The target is an anti-sigma factor antagonist from Bacteroidaceae.

Target sequence: MNVAIIQNGEETVAKVDGRLDTLSATELGDSLSAYTCTPQINLVLDCSGLEYISSAGLRILLMLHKSIVSKKGKFILRHLNPEVKSVFDMTGFSQILTLE

Starting antibody Fv, numbered sequentially along each chain: VH: QVQLQQSDAELVKPGASVKISCKASGYTFTDYRMHWAKQKPEQGLEWIGYINPYSGKTKYNEKFKGKATLTADKSSSTAYMQLNSLTSEDSAVYFCKRASPEHWGQGTTLTVSS VL: DIQMTQSPASLSVSVGETVTITCRASENIDFLVAWYQQKQGKSPQLLVYAAEYLEDGVPSRFSGSGSGTQYSLKINSLQSEDFGSYYCQHTLRLPLTFGGGTRLEIK

In silico complex, binder last:
Amino acid sequence: MNVAIIQNGEETVAKVDGRLDTLSATELGDSLSAYTCTPQINLVLDCSGLEYISSAGLRILLMLHKSIVSKKGKFILRHLNPEVKSVFDMTGFSQILTLE
Amino acid sequence: QVQLQQSDAELVKPGASVKISCKASGYTFTDYRMHWAKQKPEQGLEWIGYINPYSGKTKYNEKFKGKATLTADKSSSTAYMQLNSLTSEDSAVYFCKRASPEHWGQGTTLTVSS
Amino acid sequence: DIQMTQSPASLSVSVGETVTITCRASENIDFLVAWYQQKQGKSPQLLVYAAEYLEDGVPSRFSGSGSGTQYSLKINSLQSEDFGSYYCQHTLRLPLTFGGGTRLEIK
Repeated sequence: MNVAIIQNGEETVAKVDGRLDTLSATELGDSLSAYTCTPQINLVLDCSGLEYISSAGLRILLMLHKSIVSKKGKFILRHLNPEVKSVFDMTGFSQILTLE
Repeated sequence: QVQLQQSDAELVKPGASVKISCKASGYTFTDYRMHWAKQKPEQGLEWIGYINPYSGKTKYNEKFKGKATLTADKSSSTAYMQLNSLTSEDSAVYFCKRASPEHWGQGTTLTVSS
Repeated sequence: DIQMTQSPASLSVSVGETVTITCRASENIDFLVAWYQQKQGKSPQLLVYAAEYLEDGVPSRFSGSGSGTQYSLKINSLQSEDFGSYYCQHTLRLPLTFGGGTRLEIK
């Protein structure tokens, strides 16, 4: 899994590619830890290259969401493909996370 | 308001086929999978499968492959489930469901009787 | 397939009591469990998703908890409208199997 981070105006955009599974979930959490500690961060996860998500992947997204929201930040996921989106719908994560 | 309106109860003979409809309104039909579930009297719920109304792609519980066929009509915003070679084991209430936010159809009772 | 073993199968309780319904998965389902309420003659209604999150409009007397293979639905201070059947369902992978149900009856 690859993570590329870019500042786009007020948004911090993390582009993720590949699979979000047990190992890569840990890597994603580590890559984004500095941003989840930043008060009022505006973090966007660009999921256009995200091909697969496991329960471990959902757990790390939940942890990121809780950390960011607790510090009055925004956590937004963009460009989920239909297969990954259906996992979010099926598990109820579409109601927890902000999907655009 | 999101609504899923299912077709009326059916009474059929063994060996027949039936096609249950689920008409969606209040949302963009092609944006969500449509799931189907079976509930027999005095037994629990069973997940049958889903259809992606945009592509027509389906996934089935292996238990229902060959028994159930899921289709969707984009122009009428209606999902369908056809059940073939009916036996008394197919007598149940069948539900359609959209996930997240969740909405259920009212159920369609199927009675297979000699 | 993942099997969901739900207990008890039925329970007689009085209004005001606290009820706990449990669900055991045949393998780790990693918090991906939903709980449903179904009243007689009605379709199921989602109460809890992702183990602990309440669906909008669900009273706070309902709560979900658990991890790994063991999950619970708790109803504090039971109300008359809470009688009916309850089902767990895992959402880890297809097929999305349900527990056998718990019928909650007024004592």

All structures and binding effects described here are computed, not measured.

## Step 1: light-chain Y49R

Introduce light-chain Y49R and what you get is a decline in predicted binding. This framework tyrosine rests against target G92, Q95 and I96. Arginine keeps those contacts and adds a hydrogen bond to the Q95 backbone, but light-chain E55 loses its own bond to Q95. An aromatic ring probably suits this patch better than a flexible, charged side chain. The starting design remains the template, the best design so far.

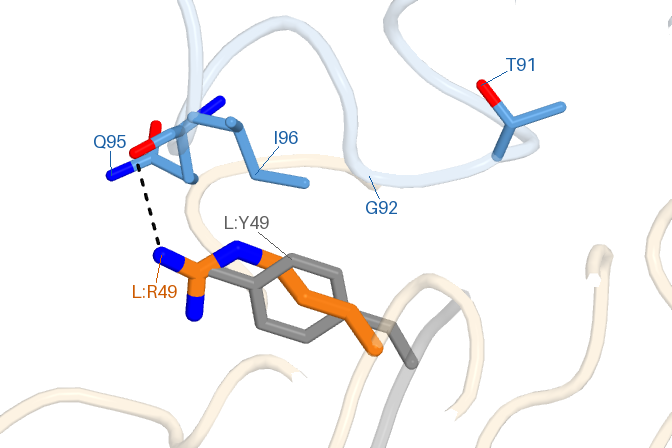
Light-chain Y49R near target T91, G92, Q95 and I96, with the old side chain gray, the new one orange and target residues blue. Only one of the repeated predictions is pictured each time, with dashes for its possible hydrogen bonds; some don't hold up in repeat predictions, and the text doesn't count them.

## Step 2: light-chain L92D

Light-chain L92D — predicted call: no real difference. In CDR-L3, leucine only grazes target S55, whereas aspartate hydrogen-bonds to it. Meanwhile, light-chain Y53 loses its hydrogen bond to target K66. The changes may cancel, or neither may matter much. The template keeps leucine.

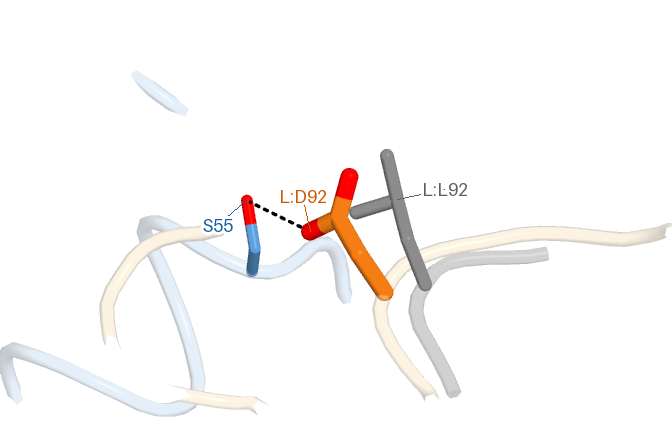
Light-chain L92D beside target S55.

## Step 3: light-chain D30Y

Predicted effect on affinity, light-chain D30Y: strongly detrimental. This CDR-L1 aspartate sits against target S55, hydrogen-bonds to it and forms a salt bridge with target R59. With tyrosine, the antibody cannot be placed reliably on the target. Lost charge, added bulk or both could be responsible, and the edit is dropped.

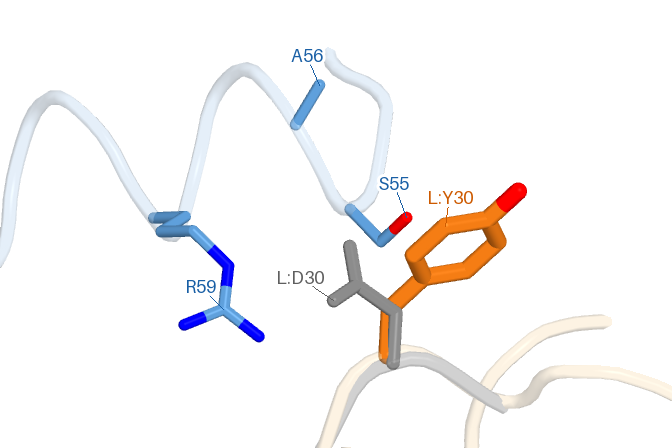
Light-chain D30Y laid onto the template's pose, with target S55, A56 and R59.

## Step 4: light-chain Y53W

Introduce light-chain Y53W and modelled binding declines. The CDR-L2 tyrosine lies against target L62 and I96 and hydrogen-bonds to K66. With tryptophan the antibody sits differently, and the new ring meets target R59, L62, M63 and K66. The larger ring may not fit the original arrangement. Tyrosine stays.

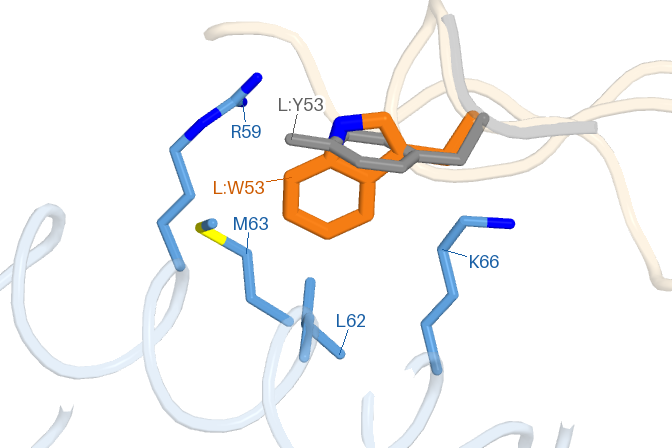
Light-chain Y53W with target R59, L62, M63 and K66, the old binder laid onto the new pose.

## Step 5: light-chain L32F

Light-chain L32F — predicted call: much worse. This CDR-L1 leucine nestles among target S55, L58 and T91, while the phenylalanine variant has no dependable binding pose. Both side chains are hydrophobic, so the size or shape of the rigid ring is the likely problem. The template is unchanged.

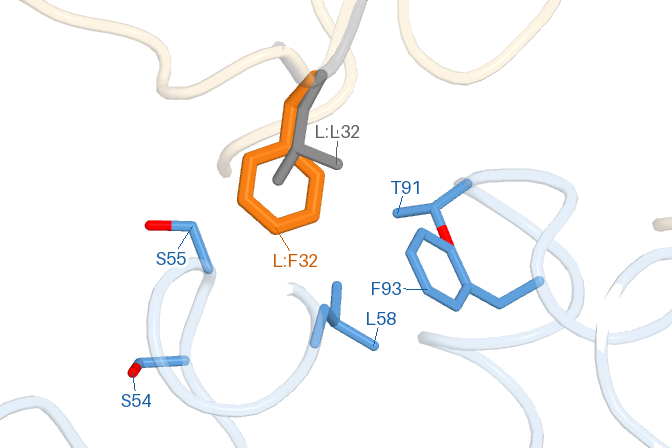
Light-chain L32F laid onto the template's pose, with target S54, S55, L58, T91 and F93.

## Step 6: light-chain F31I

Expected effect on affinity, light-chain F31I: detrimental. The CDR-L1 phenylalanine presses against target R59 and F93; isoleucine merely brushes target L62. Light-chain L32 picks up contact with F93, and light-chain Y53 loses its bond to target K66. A flat ring can lie against both arginine and another aromatic, which a branched side chain probably cannot match. Phenylalanine stays.

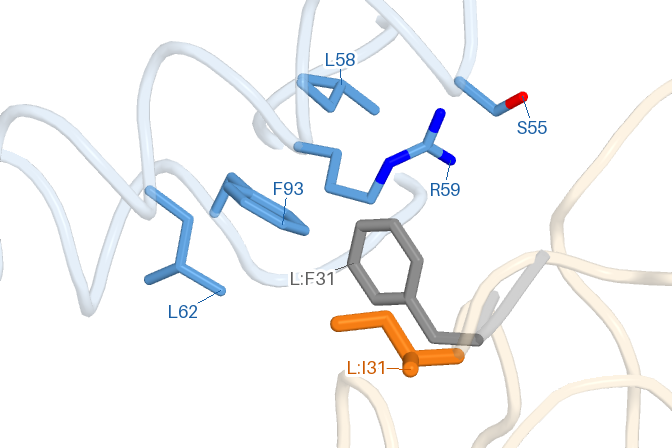
Light-chain F31I with target S55, L58, R59, L62 and F93.

## Step 7: light-chain D30T

Introduce light-chain D30T and what you get is a steep decline in predicted binding. Where aspartate engages target S55 and R59, threonine yields no trustworthy pose. Small threonine and large tyrosine both fare badly despite their hydroxyl groups, which points to the missing negative charge more than to size. The template keeps aspartate.

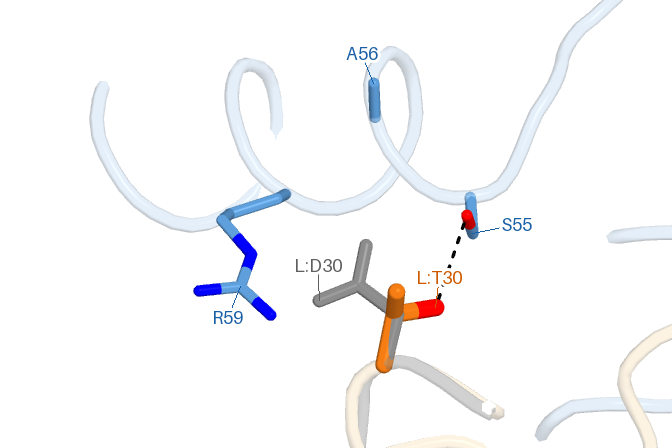
Light-chain D30T with target S55, A56 and R59.

## Step 8: light-chain L92H

Light-chain L92H — computed call: about the same. Like aspartate, histidine turns a glancing contact with target S55 into a hydrogen bond, while light-chain L96 loses contact with target M90. Another bond to S55 again brings no net gain, and the edit is left out.

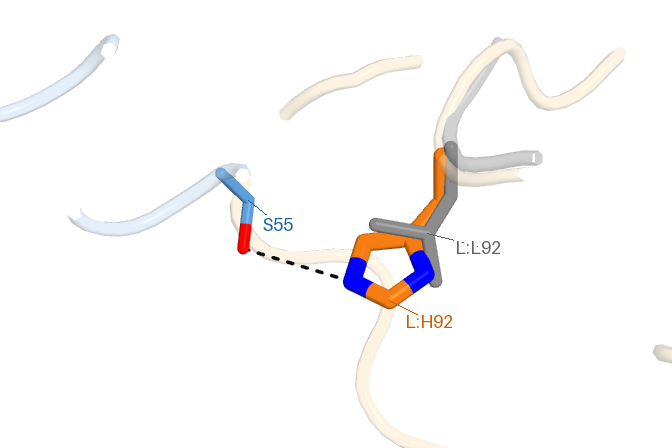
Light-chain L92H beside target S55.

## Step 9: heavy-chain E102D

Predicted effect on affinity, heavy-chain E102D: beneficial. Neither residue at this CDR-H3 position holds a steady contact with the target, but nearby heavy-chain S100 gains a hydrogen bond to the backbone of target D89. Shortening the side chain while keeping its charge may let the loop settle more favorably. E102D enters the template.

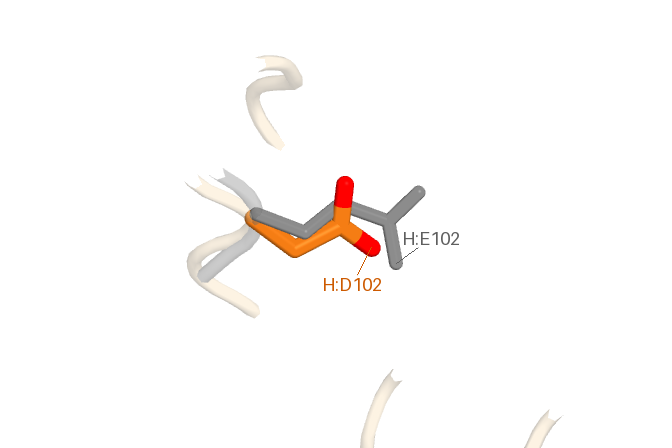
Heavy-chain E102D, with no target residue close enough to draw.

## Step 10: light-chain F31G

Introduce light-chain F31G and predicted binding falls sharply. Glycine removes the ring that meets target R59 and F93, and no reliable pose remains. Together with the milder loss for isoleucine, this suggests that the position needs bulk, preferably aromatic. Glycine may also loosen the loop. The edit is discarded.

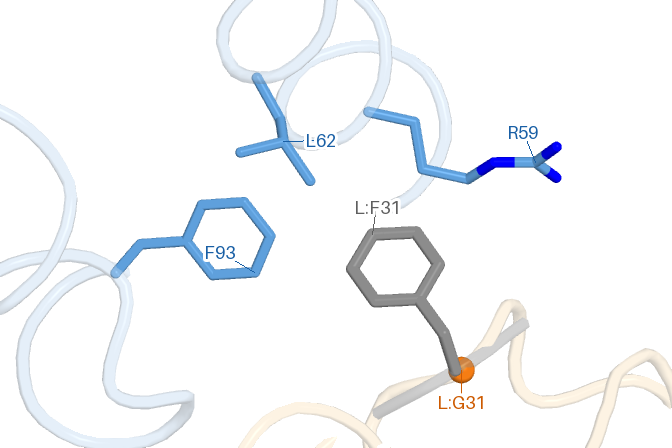
Light-chain F31G with target R59, L62 and F93.

## Step 11: light-chain L92D

Light-chain L92D, now on the template carrying heavy-chain E102D — predicted call: no real difference. This time aspartate, like leucine, only skims target S55, while heavy-chain S100 gains contact with target Q95. Light-chain position 92 looks like a tolerant edge of the interface. Leucine remains.

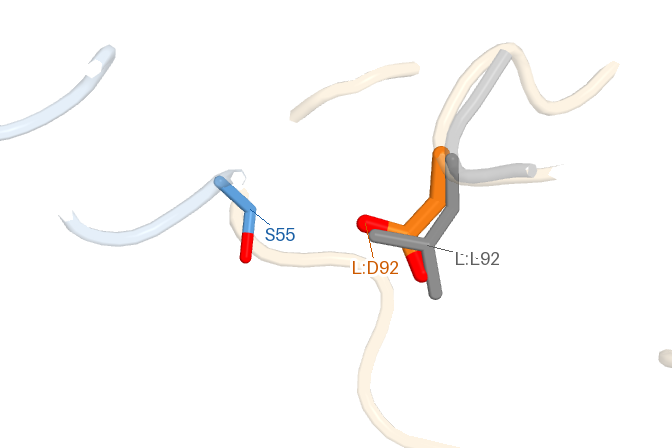
Light-chain L92D beside target S55.

## Step 12: heavy-chain Y54G

Expected effect on affinity, heavy-chain Y54G: beneficial. Neither tyrosine nor glycine at this CDR-H2 position touches the target consistently, so the contacts do not explain the gain. Y54G is carried forward in the template.

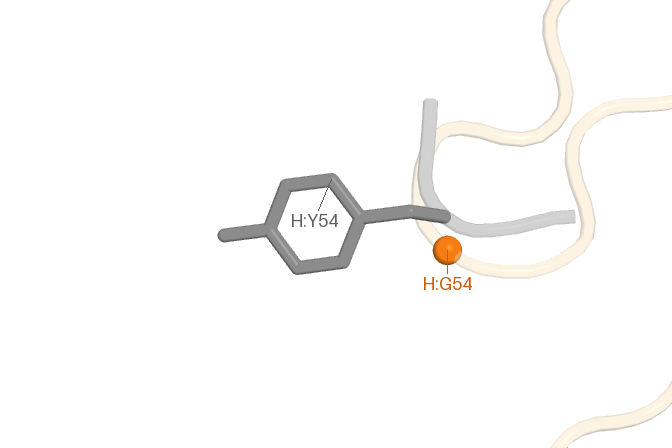
Heavy-chain Y54G, with no target residue near enough to show.

## Step 13: heavy-chain R33N

Introduce heavy-chain R33N and what you get is an improvement in predicted binding. In the current template, this CDR-H1 arginine forms a salt bridge with target E83 and leans on S86. Asparagine trades these for a hydrogen bond to S86. In addition, heavy-chain D31 gains a backbone hydrogen bond to target K85, and light-chain L94 meets target M90. The smaller polar side chain may let both chains seat better on this helix, outweighing the lost salt bridge. R33N joins the template.

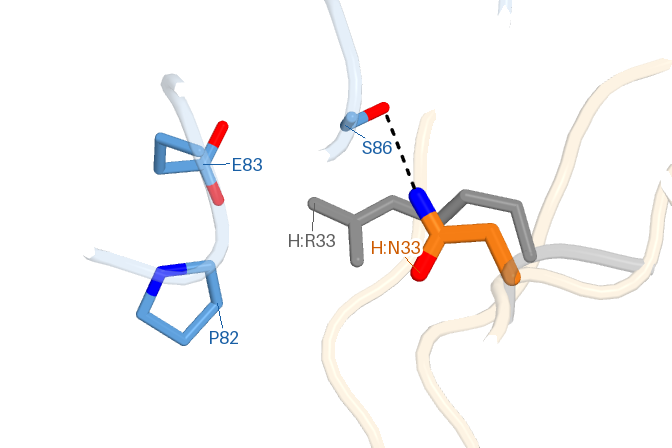
Heavy-chain R33N with target P82, E83 and S86.

## Step 14: light-chain E55N

Light-chain E55N — computed call: about the same. The CDR-L2 glutamate hydrogen-bonds to target Q95, whereas asparagine makes no lasting contact. Light-chain Y53 gains contact with target L62. The bond to Q95 seems dispensable or easily offset, so its loss alone probably does not explain step 1. The template keeps glutamate.

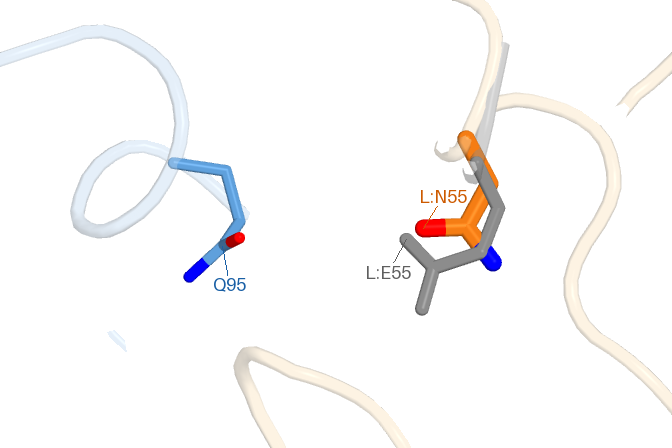
Light-chain E55N beside target Q95.

## Step 15: heavy-chain Y50H

Effect on affinity, heavy-chain Y50H: essentially none expected. This CDR-H2 tyrosine lightly touches target E83, S86 and M90. Histidine grazes only S86, and heavy-chain H35 loses contact with M90. These contacts appear to contribute little, and the edit is not kept.

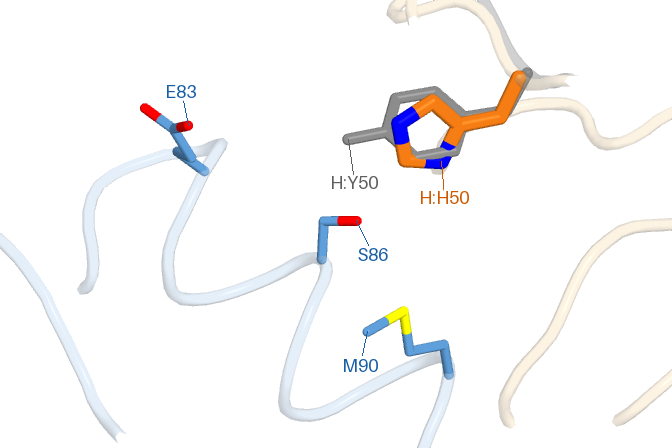
Heavy-chain Y50H with target E83, S86 and M90.

## Step 16: heavy-chain S100H

Introduce heavy-chain S100H and modelled binding declines. The CDR-H3 serine sits against target D89 and hydrogen-bonds to its backbone. Histidine spreads across target D89, G92 and Q95 but lacks that bond. The same bond accompanies the gain in step 9, suggesting that it is worth more here than broader contact. Serine stays.

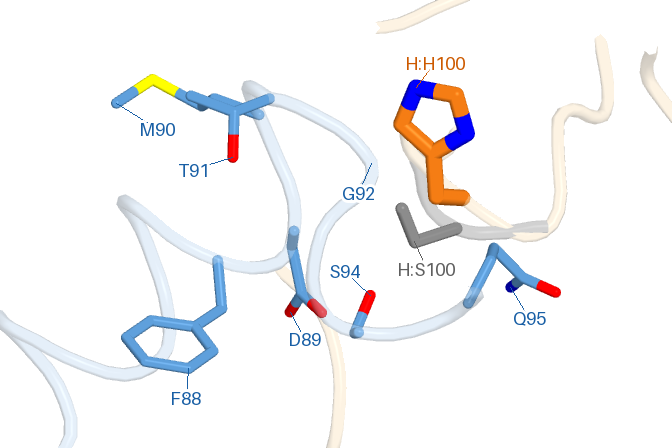
Heavy-chain S100H with target D89, G92, Q95 and their neighbors.

## Step 17: heavy-chain A99P

Heavy-chain A99P — predicted call: no real difference. Alanine and proline both rest against target D89. CDR-H3 apparently accepts proline's constrained backbone here without benefiting from it, and the template keeps alanine.

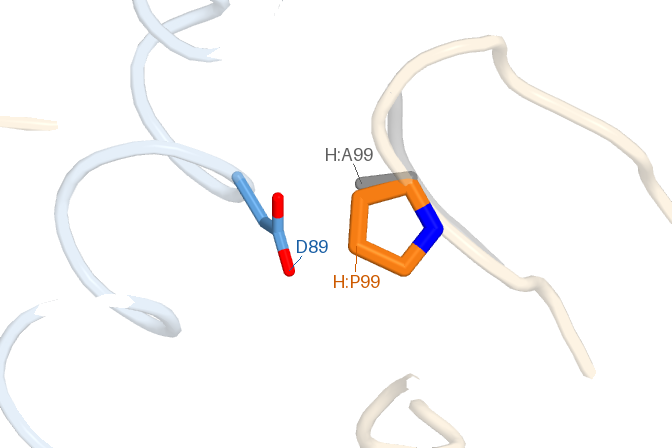
Heavy-chain A99P beside target D89.

## The resulting design

The best design carries heavy-chain R33N, Y54G and E102D with the original light chain. It is predicted to bind far better than the starting design, and its interface is modelled with confidence.

Final sequence: VH: QVQLQQSDAELVKPGASVKISCKASGYTFTDYNMHWAKQKPEQGLEWIGYINPGSGKTKYNEKFKGKATLTADKSSSTAYMQLNSLTSEDSAVYFCKRASPDHWGQGTTLTVSS VL: DIQMTQSPASLSVSVGETVTITCRASENIDFLVAWYQQKQGKSPQLLVYAAEYLEDGVPSRFSGSGSGTQYSLKINSLQSEDFGSYYCQHTLRLPLTFGGGTRLEIK

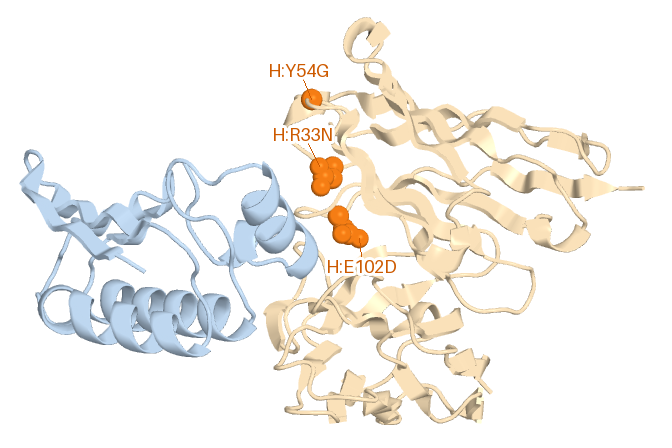
The final complex, with the target pale blue, the binder pale orange and side chains that differ from the start as orange spheres.

## What this target wants from a binder

The predictions favor keeping the core of CDR-L1: a negative charge at light-chain 30 for target S55 and R59, an aromatic ring at light-chain 31 for target R59 and F93, and a leucine-sized hydrophobic residue at light-chain 32 for target L58 and T91. They also favor tyrosine at light-chain 49 and 53, around target I96.

On the heavy chain, they favor compact polar residues: asparagine at 33 for target S86, and serine at 100 for the backbone of target D89. Heavy-chain G54 and D102 improve predicted binding without steady target contact, so positions beyond the contact surface deserve attention. Light-chain 55 and 92 and heavy-chain 50 and 99 tolerate the edits tried but gain nothing from them.

The predictions argue against removing the charge at light-chain 30 or the ring at light-chain 31, placing arginine at light-chain 49, and adding bulk at light-chain 32, light-chain 53 or heavy-chain 100.